Side-chain changes in a minibinder against arsenate reductase

The target is arsenate reductase: MSDVTIYHNPRCSKSRETLELLRSRGVEPTVVEYLKTPPGAAELSAILAKLGKAPRDITRAKEAAEAGIAKDLDGVALITALSAHPAAIERPIVVKGDRARVGRPPESVLDLL

The starting design is a 75-residue minibinder: SEEEMVKMAIKTIIEIIKILSALLIFVEANENSPLARRIARILQRIITRLFKILRDLRRRQKRLRRRRRRRRRRR

In silico complex, binder last:
Amino acid sequence: MSDVTIYHNPRCSKSRETLELLRSRGVEPTVVEYLKTPPGAAELSAILAKLGKAPRDITRAKEAAEAGIAKDLDGVALITALSAHPAAIERPIVVKGDRARVGRPPESVLDLL
Amino acid sequence: SEEEMVKMAIKTIIEIIKILSALLIFVEANENSPLARRIARILQRIITRLFKILRDLRRRQKRLRRRRRRRRRRR
């Protein structure tokens, strides 16, 4: 089994391009459709640590505003808000071991390989 | 004043959300029993309700600020 996971939205072109890129390199990642199976707060916290990012760095501003997530919310409260409103999470996110990358651009995830 | 009361309520609810969010993350990271999973679900429900209250308070705050700005412009 591959040790690579992609948090995937099939309706997002960057997410599809990233998945196709991984497959072209012979990687078959575990695909998590995070809109159907949202990561819990602890899982999202671990992903952020692997990304080396704050939760605001992976927050989609428009979708967060639509969900009522305040612009000044940060830290663990924002992590919980994103877990409860997964449409506001930036995608795709690719995780391998203790490292992760946001696939924007999709080529960024190749650093994990 | 109502604007000050709403501002204080918002601050209080945010602090409660922060505390419960830290607890939720801890419980989920140590989720190794049916009891722990039940506690996590309860915390998630409470936090979700608090976010709904916060949203309503922020809408009220916006209305109060618009009223204050209009009064200042008429002077």

All structures and binding effects described here are computed predictions, not measurements.

Candidate 1 makes two mutations in the binder's second helix, Leu35 to Met and Phe51 to Leu. Leu35 has no consistent contact with the target, while Phe51 rests against target Leu73 and Ala81. Predicted binding is improved, and this becomes the working design, the sequence on which further mutations are made. Leu51 keeps only the contact with target Ala81, Met35 stays off the interface, and binder Arg55 now meets target Gly68. A smaller hydrophobic side chain may let the helix settle better, but neither mutation is tested alone.

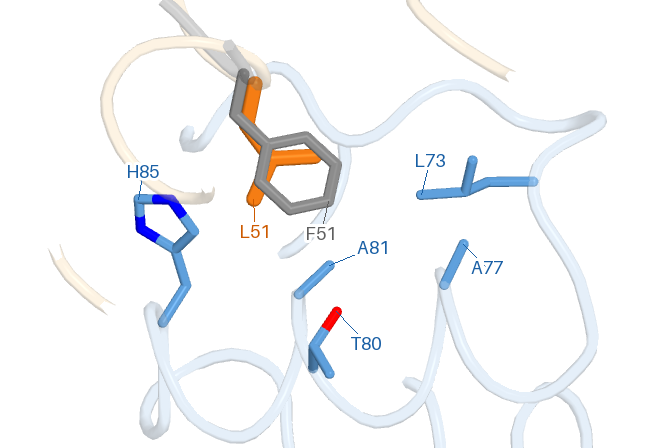
Phe51 to Leu near target Leu73 and Ala81, with the old side chain gray, the new one orange and target residues blue. These views use one predicted model apiece and draw its polar contacts as dashes; only those that persist from model to model count as bonds in the text.

Candidate 2 combines Ile17 to Leu, Glu28 to Gln, Leu51 to Pro and Leu54 to His. Ile17 touches target Ala77, Leu51 touches target Ala81, and Leu54 has no regular partner. Glu28 lies against target Gly40 and Ala41 and hydrogen bonds to the backbone of target Ala41 and Ala42. The calculation strongly disfavors this set, which is dropped. No reliable complex emerges. Proline in a helix and loss of the Glu28 charge are both plausible causes.

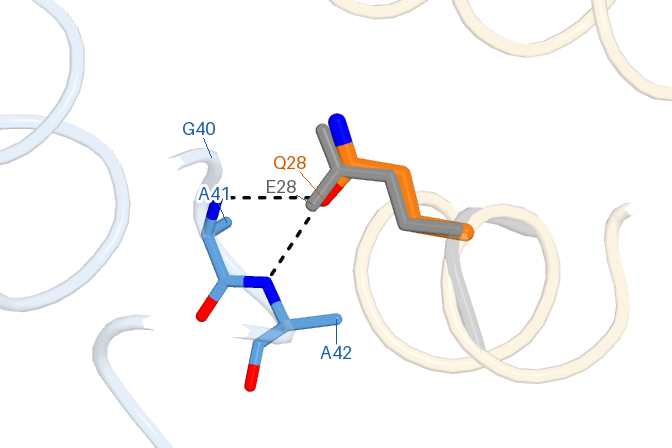
Glu28 to Gln beside target Gly40, Ala41 and Ala42.

Candidate 3 carries Ala22 to Gly, Ile25 to Leu, Leu54 to Val and Arg58 to Lys. Ala22 grazes target Val76, Ile25 sits against target Ala41, Ala42 and Val76, Leu54 is off the interface, and Arg58 forms a salt bridge with target Asp72. Predicted affinity is lower, so the working design stays. These contacts all survive, and Lys58 adds one with target Ala70, so contacts do not explain the loss. Glycine may destabilize the first helix.

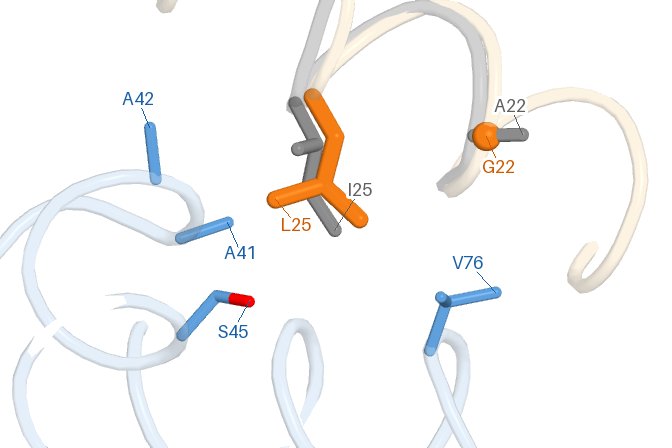
Ile25 to Leu and Ala22 to Gly, with target Ala41, Ala42, Ser45 and Val76.

Candidate 4 changes Ser21 to Tyr and Arg55 to Ala. Ser21 nestles against target Val76 and Thr80, hydrogen bonding to the latter, and Arg55 touches target Gly68. Predicted binding is greatly reduced, and neither mutation is kept. The binder cannot be placed with confidence. A tyrosine ring is probably too large for the space serine occupies, though shortening Arg55 may also matter.

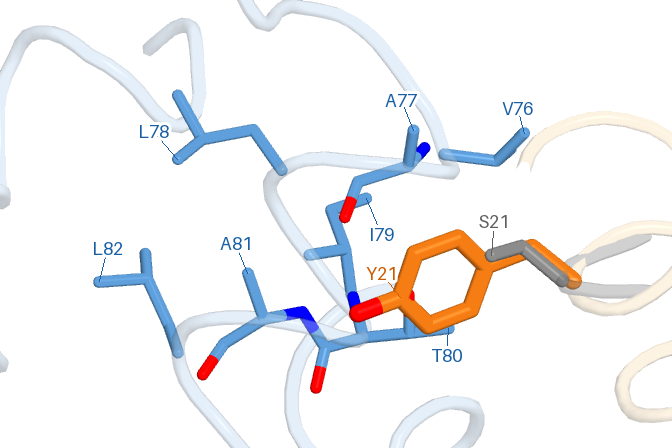
Ser21 to Tyr, overlaid on the earlier design's pose, with target Val76 through Leu82.

Candidate 5 changes Ile17 to Ala and Leu51 to Lys, at the positions touching target Ala77 and Ala81, respectively. Predicted affinity is much lower, and the pair is discarded. There is no dependable model of the complex. Target alanines offer only methyl side chains, so shrinking one hydrophobic partner and charging the other probably leaves them poorly covered.

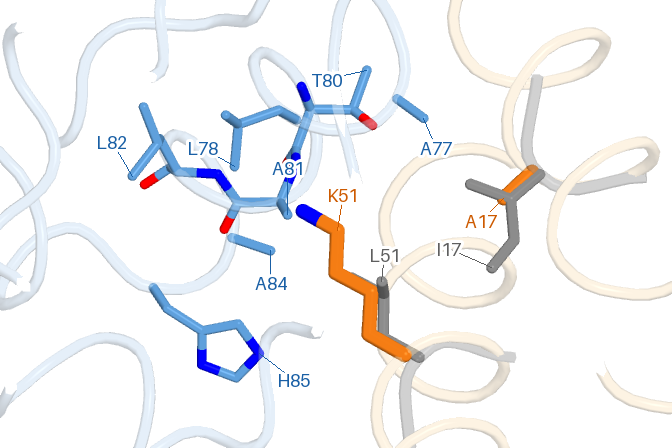
Leu51 to Lys and Ile17 to Ala, overlaid on the earlier pose, near target Ala77 and Ala81.

Candidate 6 makes the single mutation Glu28 to Arg, replacing the side chain that hydrogen bonds to the backbone of target Ala41 and Ala42. It is strongly disfavored by the calculation and set aside. No convincing bound arrangement is found. These target alanines begin a helix, where exposed backbone NH groups and a partial positive charge suit a carboxylate. Arginine, a positively charged hydrogen bond donor, is probably a poor match.

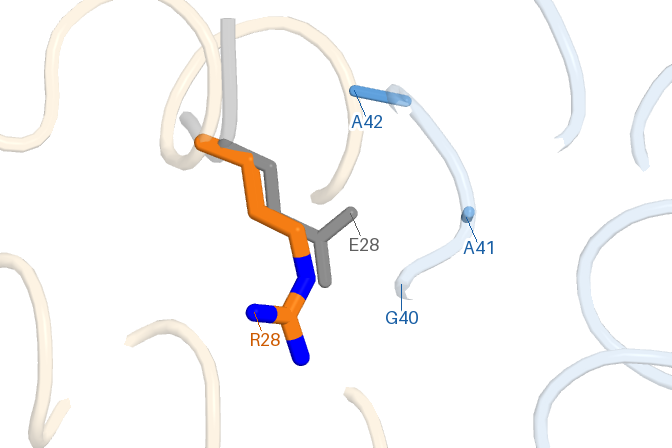
Glu28 to Arg, overlaid on the earlier pose, with target Gly40, Ala41 and Ala42.

Candidate 7 brings together Ser21 to Ala, Gln44 to Met, Leu51 to Gln and Arg58 to Ala. Ser21 hydrogen bonds to target Thr80, Gln44 brushes target Ser83, Leu51 covers target Ala81, and Arg58 pairs with target Asp72. Predicted binding is sharply reduced, and the working design stands. The binder's placement becomes uncertain. Alanine can supply neither the side-chain hydrogen bond nor the salt bridge, and position 51 turns polar, so several losses may add up.

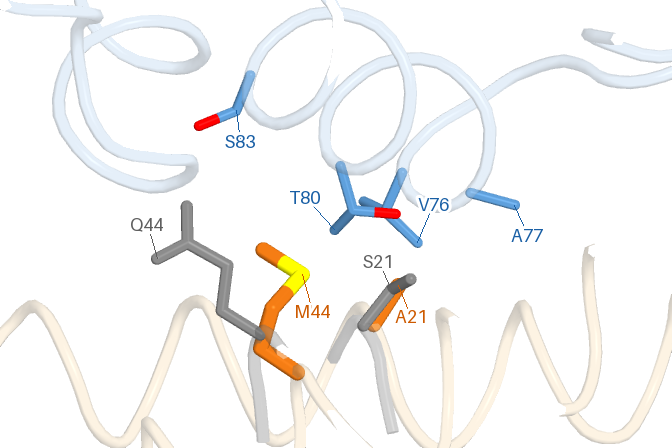
Ser21 to Ala and Gln44 to Met, with target Val76, Ala77, Thr80 and Ser83.

Candidate 8 has Ala22 to Leu, Phe26 to Leu, Leu51 to Pro and Gln61 to Glu. Ala22 just reaches target Val76 and Leu51 contacts target Ala81, while the other two lack lasting contacts. Predicted affinity is far lower, and the set is dropped. No trustworthy complex is obtained. As in candidate 2, proline may distort the second helix, although it again comes with other mutations.

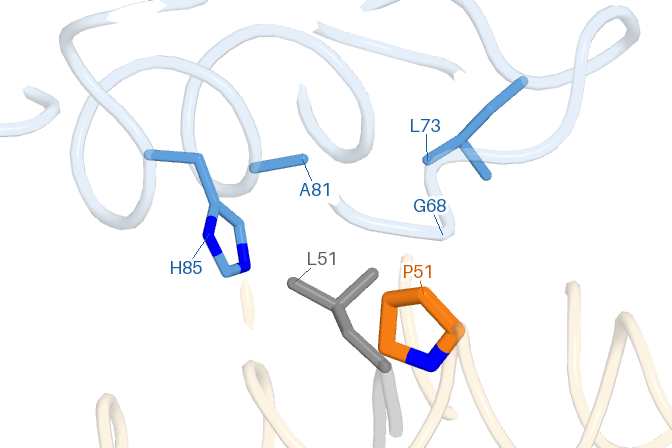
Leu51 to Pro among target Gly68, Leu73, Ala81 and His85.

Candidate 9 changes Ala29 to Val and Arg55 to Glu. Ala29 skims target Ala42, and Arg55 lies against target Gly68. The calculation disfavors the pair, so it is not kept. Both contacts persist, leaving the cause unclear. One possibility is that a negative charge suits the backbone carbonyls of the target loop less well than arginine does.

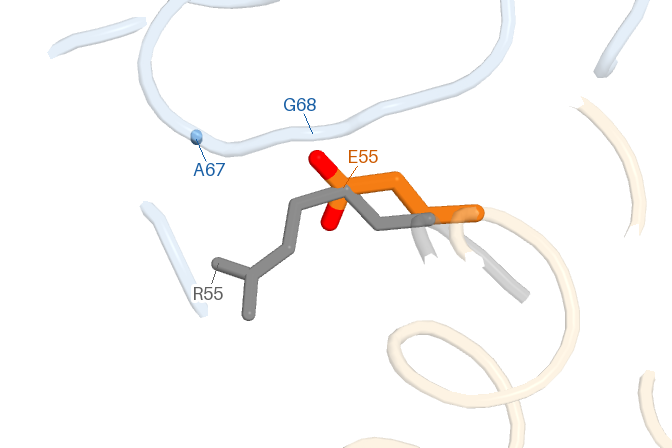
Arg55 to Glu beside target Ala67 and Gly68.

Candidate 10 changes only Lys18 to Phe. The lysine lightly touches target Val76 and Ala77. Predicted binding is essentially unchanged, and the working design retains lysine. Phe18 makes fuller contact with both target residues, which shows that added hydrophobic contact need not bring a predicted gain.

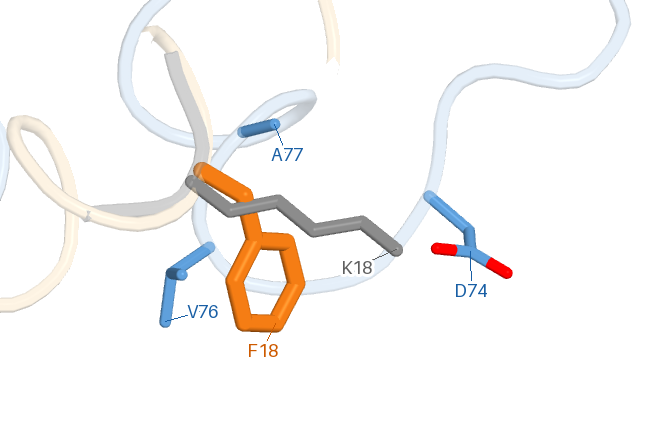
Lys18 to Phe with target Asp74, Val76 and Ala77.

Candidate 11 pairs Glu28 to Leu with Arg58 to Tyr. Glu28 bonds to the target backbone at Ala41 and Ala42, and Arg58 pairs with target Asp72. Predicted affinity is much lower, and both mutations are discarded. The modelled binder finds no secure position. Leucine's side chain cannot hydrogen bond and tyrosine has no positive charge, so both polar anchors are presumably lost.

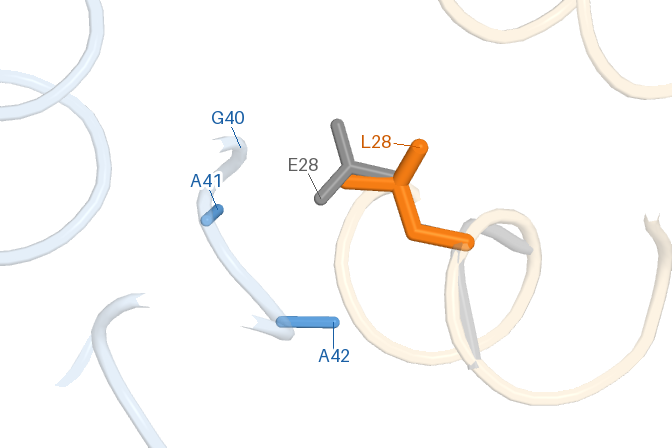
Glu28 to Leu, overlaid on the earlier pose, with target Gly40, Ala41 and Ala42.

Candidate 12 changes Thr48 to Arg in the second helix, where threonine only grazes target Ala84. Predicted binding is improved, and Arg48 joins the working design. The arginine rests fully against target Ala84. As the only mutation, it earns the credit, probably because its long hydrocarbon stem spans a gap that threonine scarcely crosses.

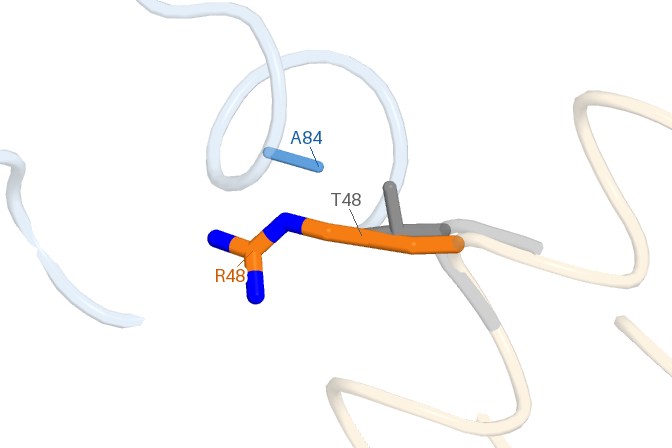
Thr48 to Arg beside target Ala84.

Candidate 13 changes Glu28 to Thr, at the position engaging target Gly40, Ala41 and Ala42. The calculation strongly disfavors it, and glutamate stays. Thr28 makes only faint contact with target Ala42, the backbone hydrogen bonds disappear, and binder Leu24 loses target Ala41. A new contact between binder Ile14 and target Leu73 does not compensate. Short and uncharged, threonine seems unable to cap the target helix.

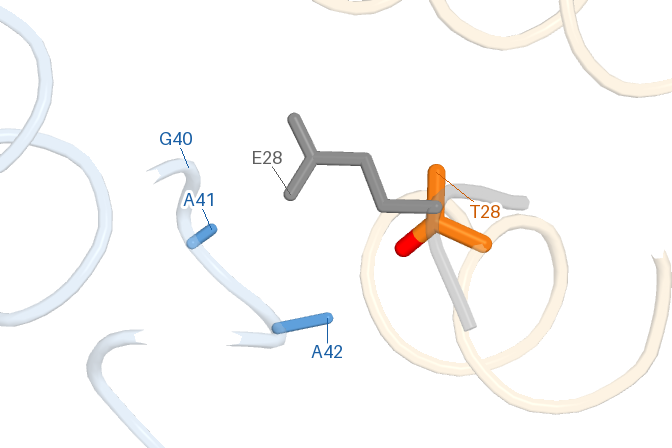
Glu28 to Thr with target Gly40, Ala41 and Ala42.

Candidate 14 changes Lys18 to Ser. In the working design, this lysine brushes target Asp74, Val76 and Ala77. Predicted binding is greatly reduced, and the candidate is set aside. Ser18 still grazes target Val76 and Ala77 but no longer reaches Asp74. Lost charge attraction is an incomplete explanation, since uncharged phenylalanine is tolerated in candidate 10. The contacts do not account for so large an effect.

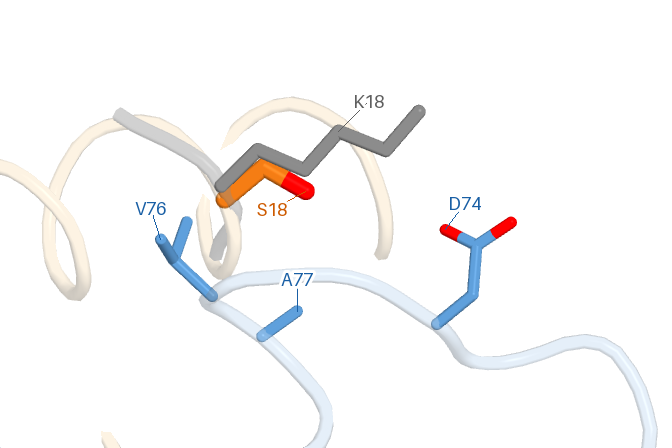
Lys18 to Ser with target Asp74, Val76 and Ala77.

Candidate 15 combines Lys18 to Asn, Ile25 to Val, Glu28 to Asp and Leu51 to Tyr. Lys18 skims the target around Val76, Ile25 and Glu28 both engage target Ala41 and Ala42, and Leu51 meets target Ala81. Predicted affinity is far lower, leaving the working design as it is. No reliable contacts can be read. Aspartate keeps the charge but may lack the reach, while valine may leave a gap and tyrosine may crowd its site.

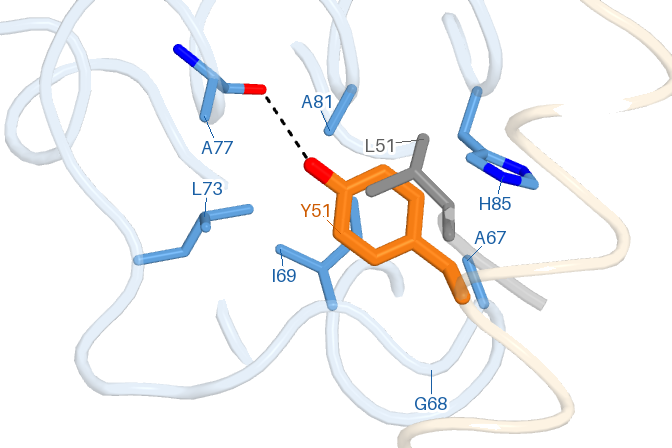
Leu51 to Tyr near target Gly68, Leu73, Ala77 and Ala81.

Candidate 16 carries Ile17 to Gln, Glu28 to Lys, Leu51 to His and Arg58 to Phe. The old side chains meet target Ala77, the target backbone at Ala41 and Ala42, target Ala81 and target Asp72, respectively. The set is heavily disfavored by the calculation and dropped. The bound geometry is unresolved. Charge reversal at position 28 could suffice, judging from candidate 6, but the other mutations may contribute.

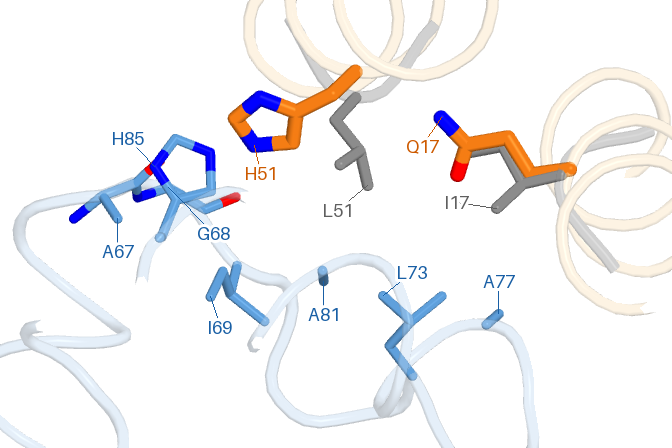
Leu51 to His and Ile17 to Gln, overlaid on the earlier pose, near target Leu73, Ala77 and Ala81.

Candidate 17 combines Ile13 to Val, Lys18 to Ser, Ala22 to Lys and Arg58 to Lys. Ile13 is off the interface, Lys18 brushes target Asp74, Val76 and Ala77, Ala22 grazes target Val76, and Arg58 pairs with target Asp72. Predicted binding is improved, and all four enter the working design. Lys22 lies against target Val76, Lys58 keeps the salt bridge and adds target Ala70, and binder Ile14 gains target Leu73. Val13 and Ser18 make little or no contact. Ser18 is disfavored alone and Lys58 appears in disfavored candidate 3, so context appears to matter. Lys22, a helical turn from position 18, may stand in for the lost lysine, but no variant isolates this.

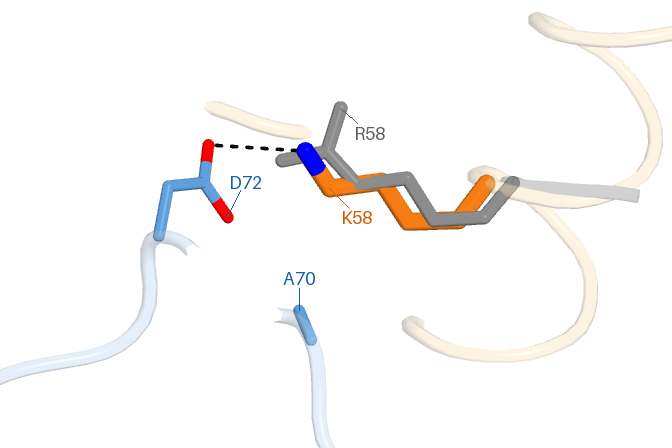
Arg58 to Lys beside target Ala70 and Asp72.

Candidate 17 is the best design overall, with predicted binding greatly improved over the start. It carries Val13, Ser18, Lys22, Met35, Arg48, Leu51 and Lys58. Its interface is modelled with confidence and includes a hydrogen bond from binder Arg55 to the backbone of target Ala67.

Its sequence is: SEEEMVKMAIKTVIEIISILSKLLIFVEANENSPMARRIARILQRIIRRLLKILRDLKRRQKRLRRRRRRRRRRR

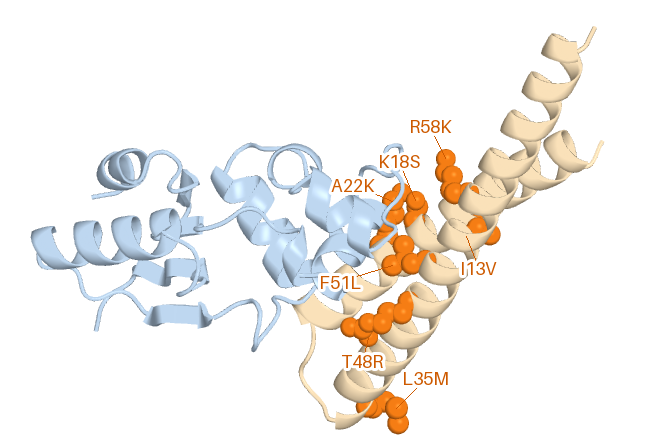
The final complex, with the target pale blue, the binder pale orange and side chains that differ from the start as orange spheres.

The predictions favor a binder that covers this alanine-rich surface with aliphatic side chains and adds well-placed polar anchors. On the first helix, the clearest preference is for Glu28, which bonds to the target backbone at Ala41 and Ala42. Ile14, Ile17, Leu24 and Ile25 cover target Leu73, Ala77, Ala41, Ala42 and Val76, while small Ser21 hydrogen bonds to target Thr80. A large side chain at position 18 or 22, near target Val76, also seems useful. On the second helix, the favored designs have a long arginine at 48 reaching target Ala84, leucine at 51 over target Ala81, arginine at 55 beside target Ala67 and Gly68, and a positive charge at 58 for target Asp72.

The calculations argue most directly against replacing Glu28. With less certainty, because these mutations come in groups, they also disfavor bulk at 21, small or polar residues at 17, proline or polar residues at 51, a negative charge at 55 and loss of the charge at 58.